The surface covered by the binder combined strands, loops and a helical stretch, with hydrophobic side chains set among arginines and lysines. It belonged to an ASCH domain-containing protein from Candidatus Kentron sp. LFY. All structures and binding effects described here were predicted computationally, and none was measured.

Target sequence: MRRISCHKTIDQVEIGTKTVTRRNGWKHARPGDLLLIVDKIRTRERVRGLAIVRVVKVTREPLLAITDEEVAREGFAGKSTEWFITMFTRDFVCTRDDMVTRVEWRYLWRSGKRKYEAKRVARRIGQFFEASTLQSMA

Starting binder sequence: SDENLSPQEGLEVLEFLAIQAGLKPDPHAGKDQEPMSPAERKAHQAMVLDIAIEITEYALEEITDPEEKAEYERNLAIYKARRAQF

Structure prediction before any mutation:
Amino acid sequence: MRRISCHKTIDQVEIGTKTVTRRNGWKHARPGDLLLIVDKIRTRERVRGLAIVRVVKVTREPLLAITDEEVAREGFAGKSTEWFITMFTRDFVCTRDDMVTRVEWRYLWRSGKRKYEAKRVARRIGQFFEASTLQSMA
Amino acid sequence: SDENLSPQEGLEVLEFLAIQAGLKPDPHAGKDQEPMSPAERKAHQAMVLDIAIEITEYALEEITDPEEKAEYERNLAIYKARRAQF
Repeated sequence: MRRISCHKTIDQVEIGTKTVTRRNGWKHARPGDLLLIVDKIRTRERVRGLAIVRVVKVTREPLLAITDEEVAREGFAGKSTEWFITMFTRDFVCTRDDMVTRVEWRYLWRSGKRKYEAKRVARRIGQFFEASTLQSMA
Repeated sequence: SDENLSPQEGLEVLEFLAIQAGLKPDPHAGKDQEPMSPAERKAHQAMVLDIAIEITEYALEEITDPEEKAEYERNLAIYKARRAQF
């Protein structure tokens, strides 16, 4: 599992306020997995890479158990749980009692903060090459 | 903002980028992954190379150590040479 689409929450991924996603599948996701978040899949159009994330938690839960706090973490701050359930059941063709996979992540890189994130990643790249040189000499 | 990437996380991000760009073999190829057509895979690799180029070019604006700068420039040349094949 290497990439995931967040078509409805592009802005929230780019600013880093989306930290969870619920999916009808994704049962094989595991903590520690790295994912590339993209804006869309299965298209001839240019696909944008939005973020690189590390999965920190994967759980199974009933869709209807979602709370207002969790709707905000999904990237829909200000929407009700009923709005989210209605949207989800329509989009994934399922019922509110269905078990869904809740994937929680933390951000390693974000396209919307490229200037700031590039400096952080670049410093780590530099440290990586220095460490790799020392390791190969050892 | 949170600046807590460990050296190990930095190495994992570099490995991830190299694999996604097609510069290193993917150890998970053909396992539990969304299938991509050859055209989709090529577009995916191009996108990832653009990310690696952007990150590296931005970093070069801040690097002052000559040895570190030369290493970044070498990596940038690798990303750009690969990208030009697209």

The binder was an 86-residue, three-helix minibinder. Each variant carried one substitution in the reference, the best design up to that point, with which it was compared.

## M47S in helix 2

Binder Met47 packed against target Val38, Val47, Arg48 and Gly49. Predicted binding placed M47S below the reference. Serine hydrogen-bonded to the backbone of target Val47, and binder Ala39 and Glu40 gained contacts nearby, but these apparently could not replace the packing of the long, nonpolar methionine.

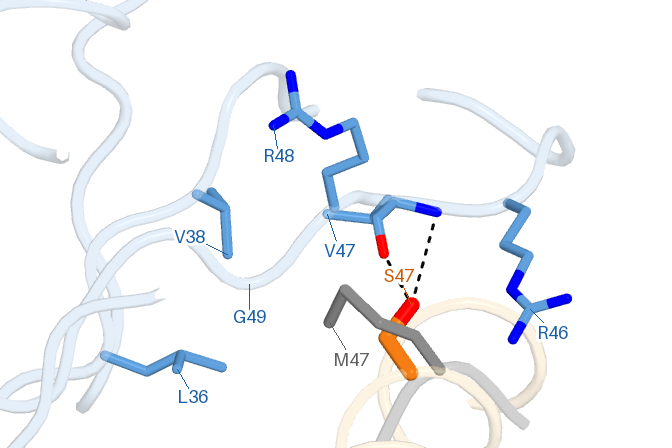
M47S near target Val38, Val47, Arg48 and Gly49, with the old side chain gray, the new one orange and target residues blue. Only one of the repeated predictions is pictured each time, with dashes for its possible hydrogen bonds; some don't hold up in repeat predictions, and the text doesn't count them.

## D32N in a loop

Binder Asp32 only grazed target His28. Introduced into the binder, D32N left predicted affinity essentially unchanged. Asparagine made no persistent target contact, suggesting that the charge mattered little in this pose.

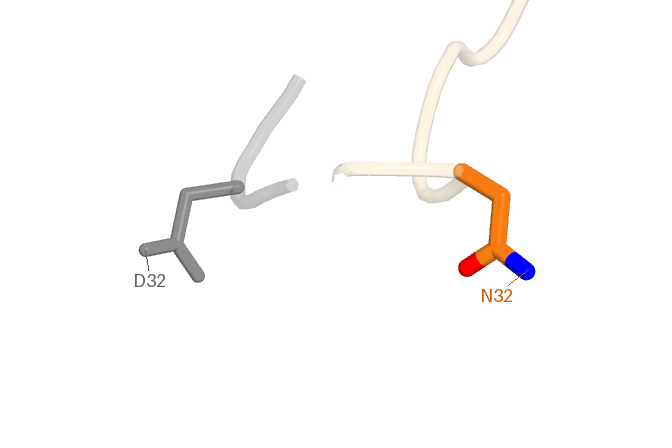
D32N, with the old binder overlaid on the new pose and no target residue close enough to draw.

## I55V in helix 2

Binder Ile55 rested on target Trp109 and Val121. Against the target, I55V was predicted to perform on par with the reference. Valine met target Ala118, Val121 and Ala122, while binder Glu3, Glu15 and Leu23 gained contacts elsewhere. A smaller hydrophobic side chain seemed sufficient for this patch.

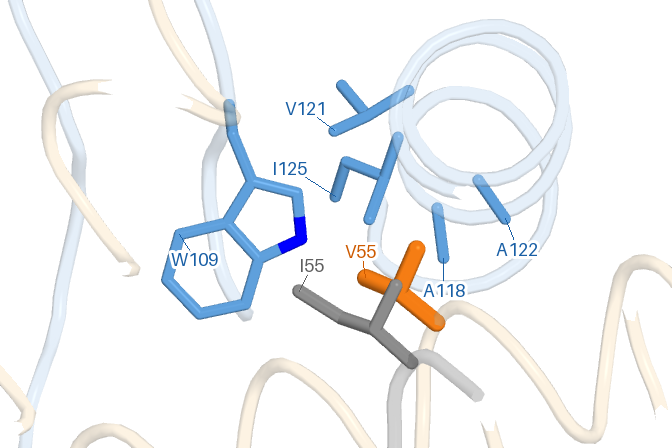
I55V beside target Trp109, Ala118, Val121 and Ala122.

## E54W in helix 2

Binder Glu54 packed against target Arg114 and formed a salt bridge with it. Modelling placed E54W level with the reference. In a shifted pose, tryptophan lay against target Trp109 and Arg114, so aromatic packing may have offset the lost ion pair.

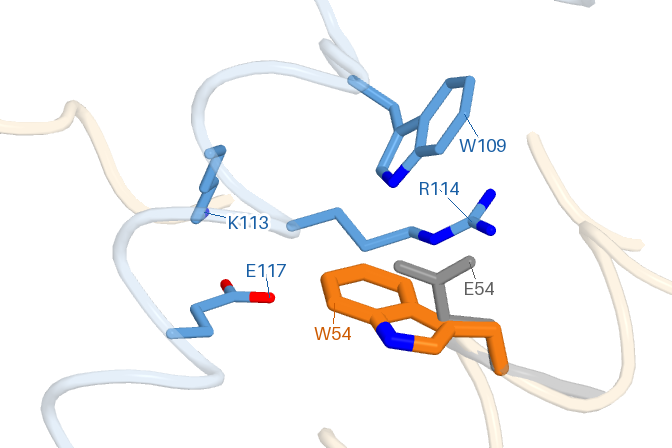
E54W near target Trp109 and Arg114, with the old binder overlaid on the new pose.

## I51S in helix 2

Binder Ile51 packed against target Trp109. Once introduced, I51S severely compromised predicted affinity. The variant could not be placed reliably on the target, so its contacts were unknown. A small, polar serine probably left the tryptophan without a hydrophobic partner.

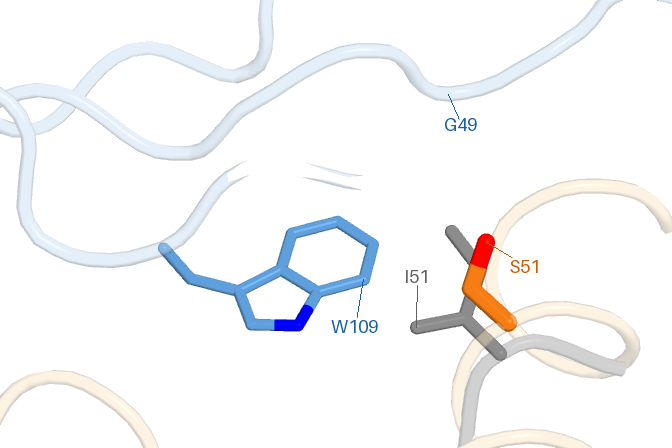
I51S near target Gly49 and Trp109.

## I55N in helix 2

I55N replaced the binder isoleucine that contacted target Trp109 and Val121. This variant was predicted to perform far worse than the reference. Asparagine hydrogen-bonded to Trp109 and met target Ala118, Val121 and Ala122, and new contacts arose elsewhere. Since valine had been tolerated against the same three residues, the cost of burying a polar amide was the likely cause.

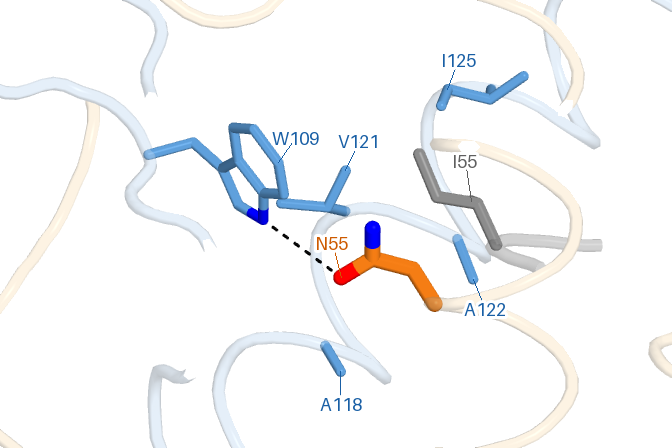
I55N beside target Trp109, Ala118, Val121 and Ala122.

## A59V in helix 2

Binder Ala59 made only marginal contact with target Ala122. The calculations placed A59V level with the reference. Valine reached target Val121, so there appeared to be room for a larger side chain but little reward for it.

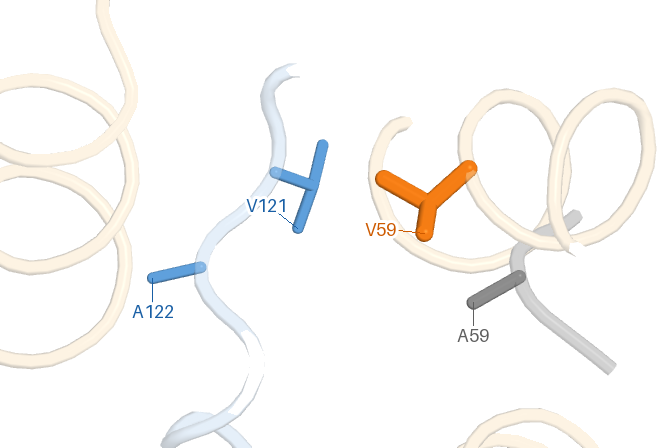
A59V near target Val121 and Ala122.

## I51M in helix 2

I51M exchanged the binder isoleucine lying on target Trp109 for a longer, flexible side chain. Predicted affinity was conserved. Methionine packed against target Leu36, Gly49 and Ile52 instead. Together with I51S, this suggested that hydrophobic bulk mattered more than the particular contact with Trp109.

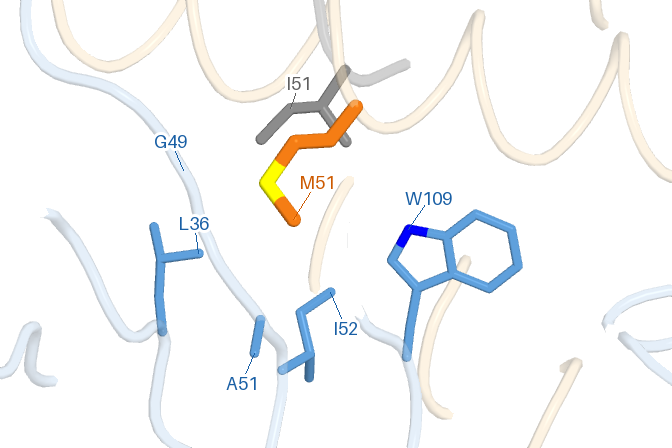
I51M among target Leu36, Gly49, Ile52 and Trp109.

## E9W in helix 1

Binder Glu9 formed a salt bridge with target Arg106. Against the target, E9W was predicted to perform worse than the reference. The pose shifted and tryptophan settled on target Leu108, a contact that seemingly did not repay the loss of the ion pair.

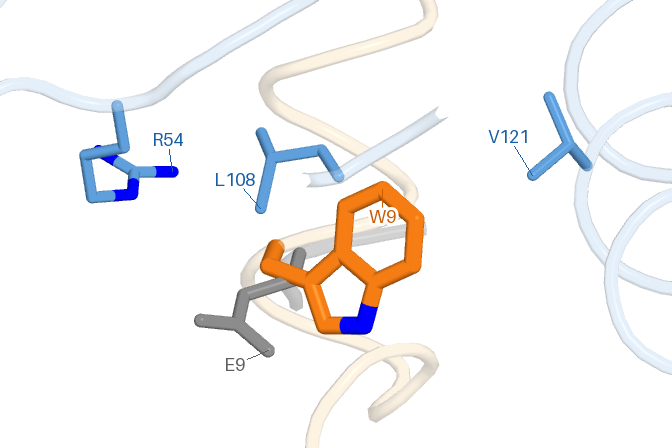
E9W near target Arg54, Leu108 and Val121, with the old binder overlaid on the new pose.

## Y58F in helix 2

Binder Tyr58 packed against target Lys115, Ala118 and Lys119, and hydrogen-bonded to Lys119. Predicted binding placed Y58F above the reference, and it became the new reference. The pose shifted, with phenylalanine against target Arg114 and binder Asp32 in a new salt bridge with target Arg2. Removing the hydroxyl may have allowed the binder to settle more favorably.

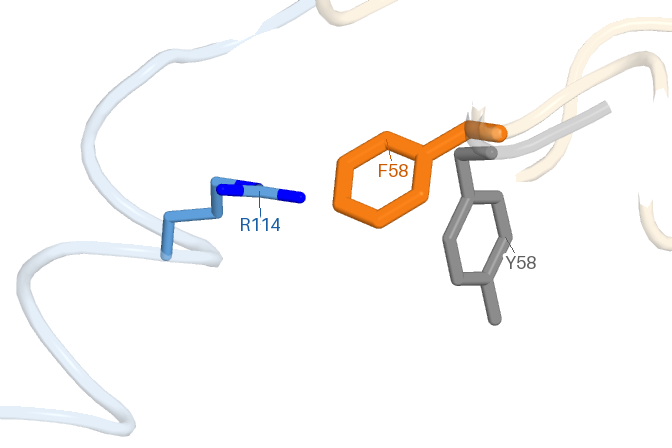
Y58F beside target Arg114, with the old binder overlaid on the new pose.

## E40K in helix 2

Binder Glu40 lightly touched target Arg42 and Thr43. Introduced into the Y58F reference, E40K weakened predicted affinity. In a shifted pose, lysine only grazed target Ile41, and binder Met47 lost contact with target Arg48. A positive charge was probably unwelcome beside this basic loop.

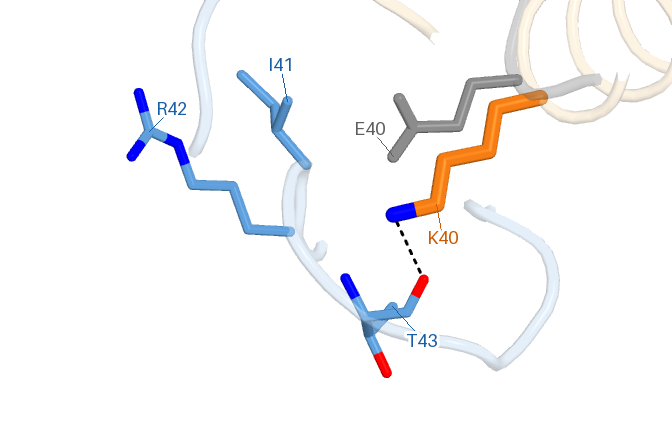
E40K near target Ile41, Arg42 and Thr43.

## D26L in a loop

Binder Asp26 lay at the fringe of target Met1. The D26L variant was predicted to perform worse than the reference. Leucine and binder Phe16 both packed against Met1 in an altered pose, while binder Met36 and His44 lost hold of it. The new packing may simply have displaced more useful contacts.

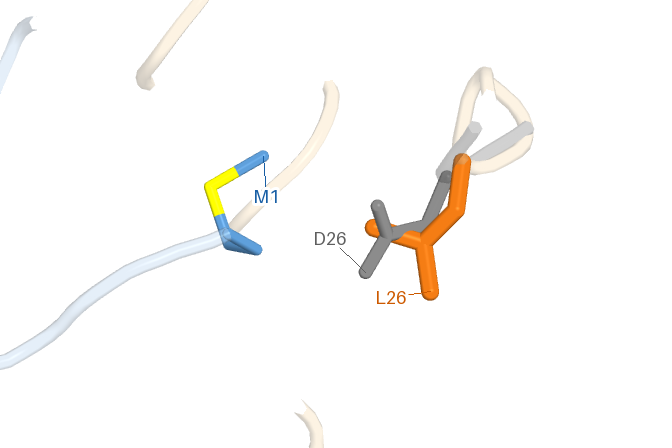
D26L beside target Met1, with the old binder overlaid on the new pose.

## E40R in helix 2

E40R put arginine in place of the binder glutamate bordering target Arg42 and Thr43. Modelling placed it below the reference. Arginine scarcely reached target Val47, and as the pose moved, target Met1 exchanged binder Met36 and His44 for Asp32. As with lysine, charge reversal was a plausible cause.

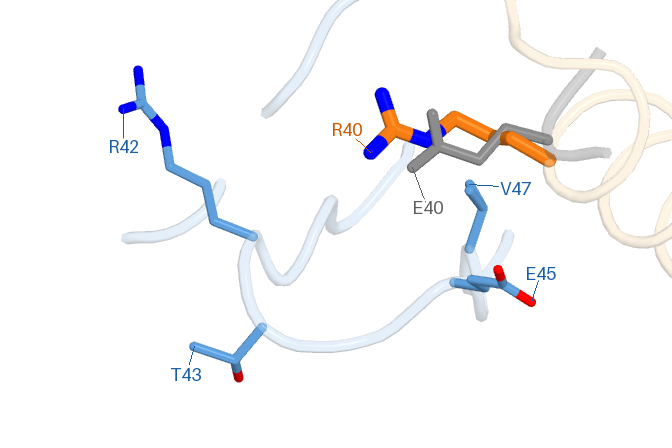
E40R near target Arg42, Thr43, Glu45 and Val47.

## E40D in helix 2

E40D shortened the same binder side chain, at the edge of target Arg42 and Thr43, while keeping its charge. Predicted affinity was conserved. Aspartate formed a salt bridge with target Lys40 in a shifted pose, and binder His44 left target Met1 to hydrogen-bond to Arg3. Either acid thus appeared to suit this loop.

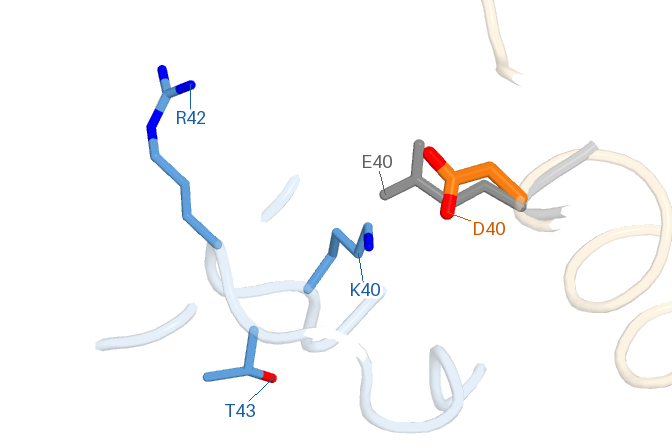
E40D near target Lys40, Arg42 and Thr43.

## E40N in helix 2

E40N replaced binder Glu40, with its slight contacts to target Arg42 and Thr43, by a neutral amide. This variant was predicted to perform worse than the reference. The pose shifted, and asparagine found no lasting partner. Because the similarly sized aspartate was tolerated, the series pointed to a preference for negative charge.

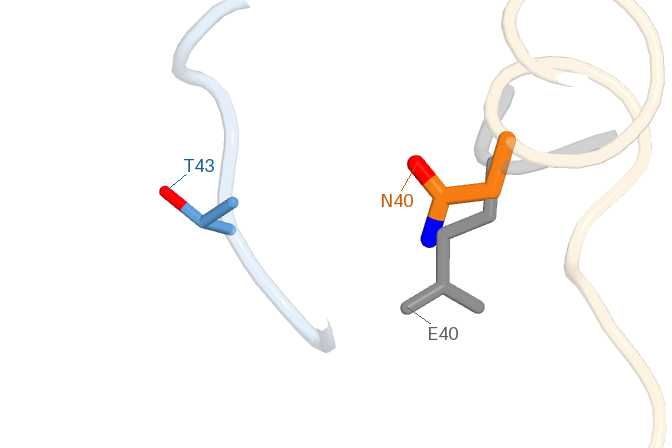
E40N near target Thr43, with the old binder overlaid on the new pose.

## V48I in helix 2

Binder Val48 brushed target Leu36. The calculations placed V48I below the reference. Isoleucine touched Leu36 just as lightly, but the pose moved. Binder Leu14 gained contact with target Ile125, while binder Asp32 and His44 parted from target Arg2 and Met1. The local contacts did not explain the decline.

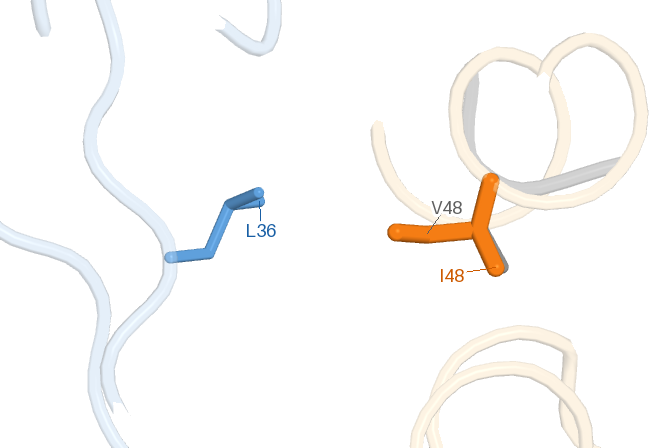
V48I beside target Leu36, with the old binder overlaid on the new pose.

## Q20Y in helix 1

Binder Gln20 packed against target Met1. Introduced into the binder, Q20Y sharply reduced predicted affinity. No reliable binding arrangement emerged, so crowding of the target's N-terminus by the ring remained only a conjecture.

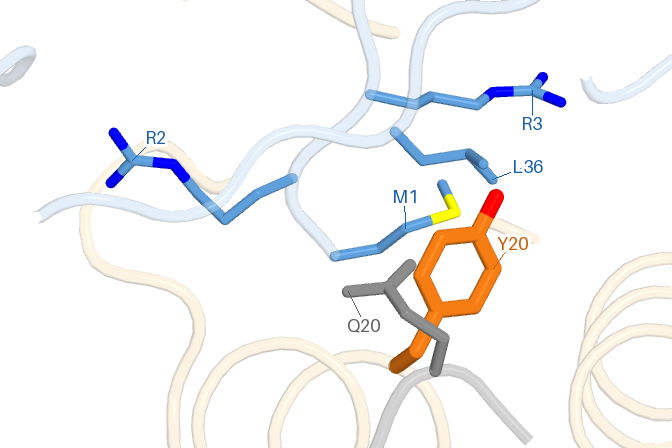
Q20Y near target Met1, Arg2, Arg3 and Leu36, with the variant overlaid on the earlier design's pose.

## E9R in helix 1

E9R reversed the charge of the binder glutamate paired with target Arg106. The variant was predicted to perform worse than the reference. Arginine lay close to target Arg54, probably repelling it. In the shifted pose, binder Leu5, Val13 and Asp32 lost contacts, although Gln20 gained one. With E9W, this suggested that the site favored an acid.

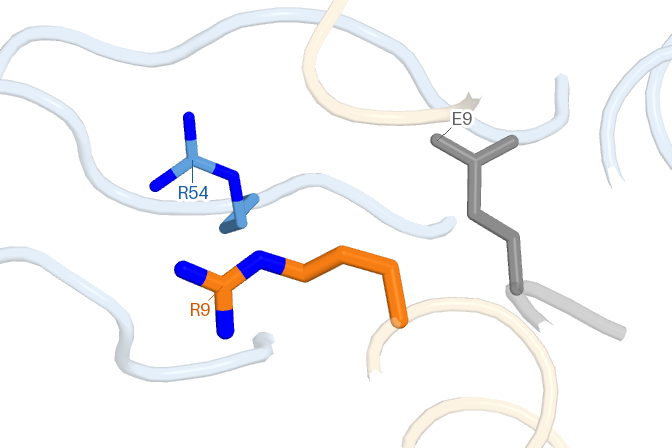
E9R beside target Arg54, with the old binder overlaid on the new pose.

## D65H in a loop

Binder Asp65 had no persistent target contact. Predicted binding placed D65H far above the reference, and the substitution was retained. Histidine itself only grazed target Thr133, but the pose shifted. Binder Asn4 gained a backbone hydrogen bond to target Arg106, and binder Leu5 reached target Arg120 and Val121, while binder Val13 and Ile55 left target Ile52 and Trp109. The gain may have come from this repositioning, since the histidine's own contact did not explain it.

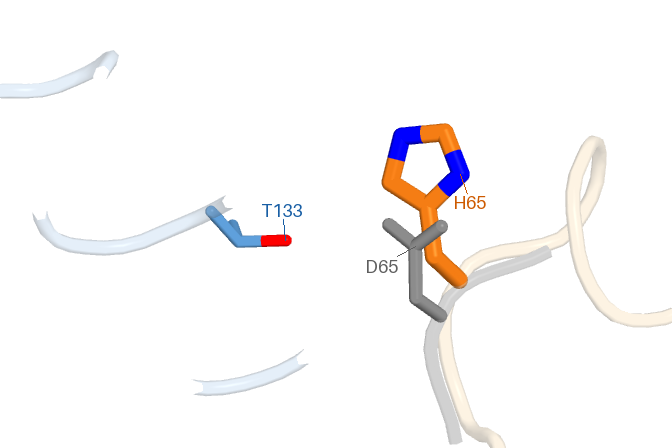
D65H near target Thr133, with the old binder overlaid on the new pose.

## What the predictions favored

The best design was Y58F+D65H, which had a confidently modelled interface and was predicted to bind far better than the starting binder.

Final binder sequence: SDENLSPQEGLEVLEFLAIQAGLKPDPHAGKDQEPMSPAERKAHQAMVLDIAIEITEFALEEITHPEEKAEYERNLAIYKARRAQF

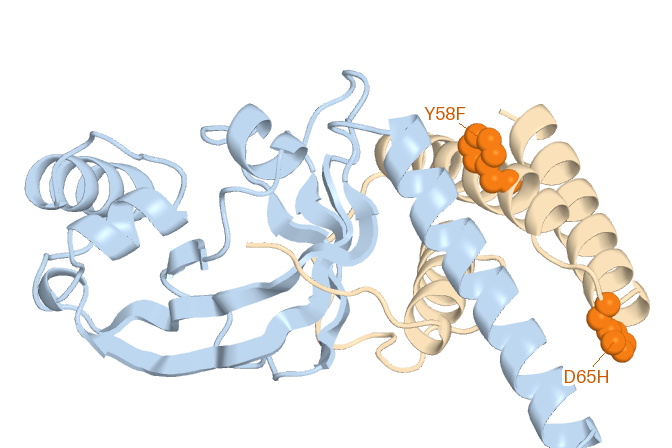
The final complex, with the target pale blue, the binder pale orange and the Y58F+D65H side chains as orange spheres.

The predictions favored a hydrophobic center on binder helix 2: isoleucine or methionine at position 51 near target Trp109, isoleucine or valine at 55 against target Val121, and methionine over serine at 47. Phenylalanine was preferred to tyrosine at 58, where it finally lay on target Lys115, Ala118 and Lys119. Binder Leu5, Leu11, Val13, Leu14, Phe16 and Leu17 extended the nonpolar interface, although none was varied.

Around this center, the predictions favored acids facing basic target residues: glutamate at binder position 9, paired with target Arg54 and Arg106, and either acid at 40, beside target Arg42. Histidine was preferred to aspartate at 65, probably for an indirect reason. The changes to avoid were small polar residues at 47, 51 and 55, loss or reversal of charge at 9 and 40, tyrosine at 20, leucine at 26 and isoleucine at 48.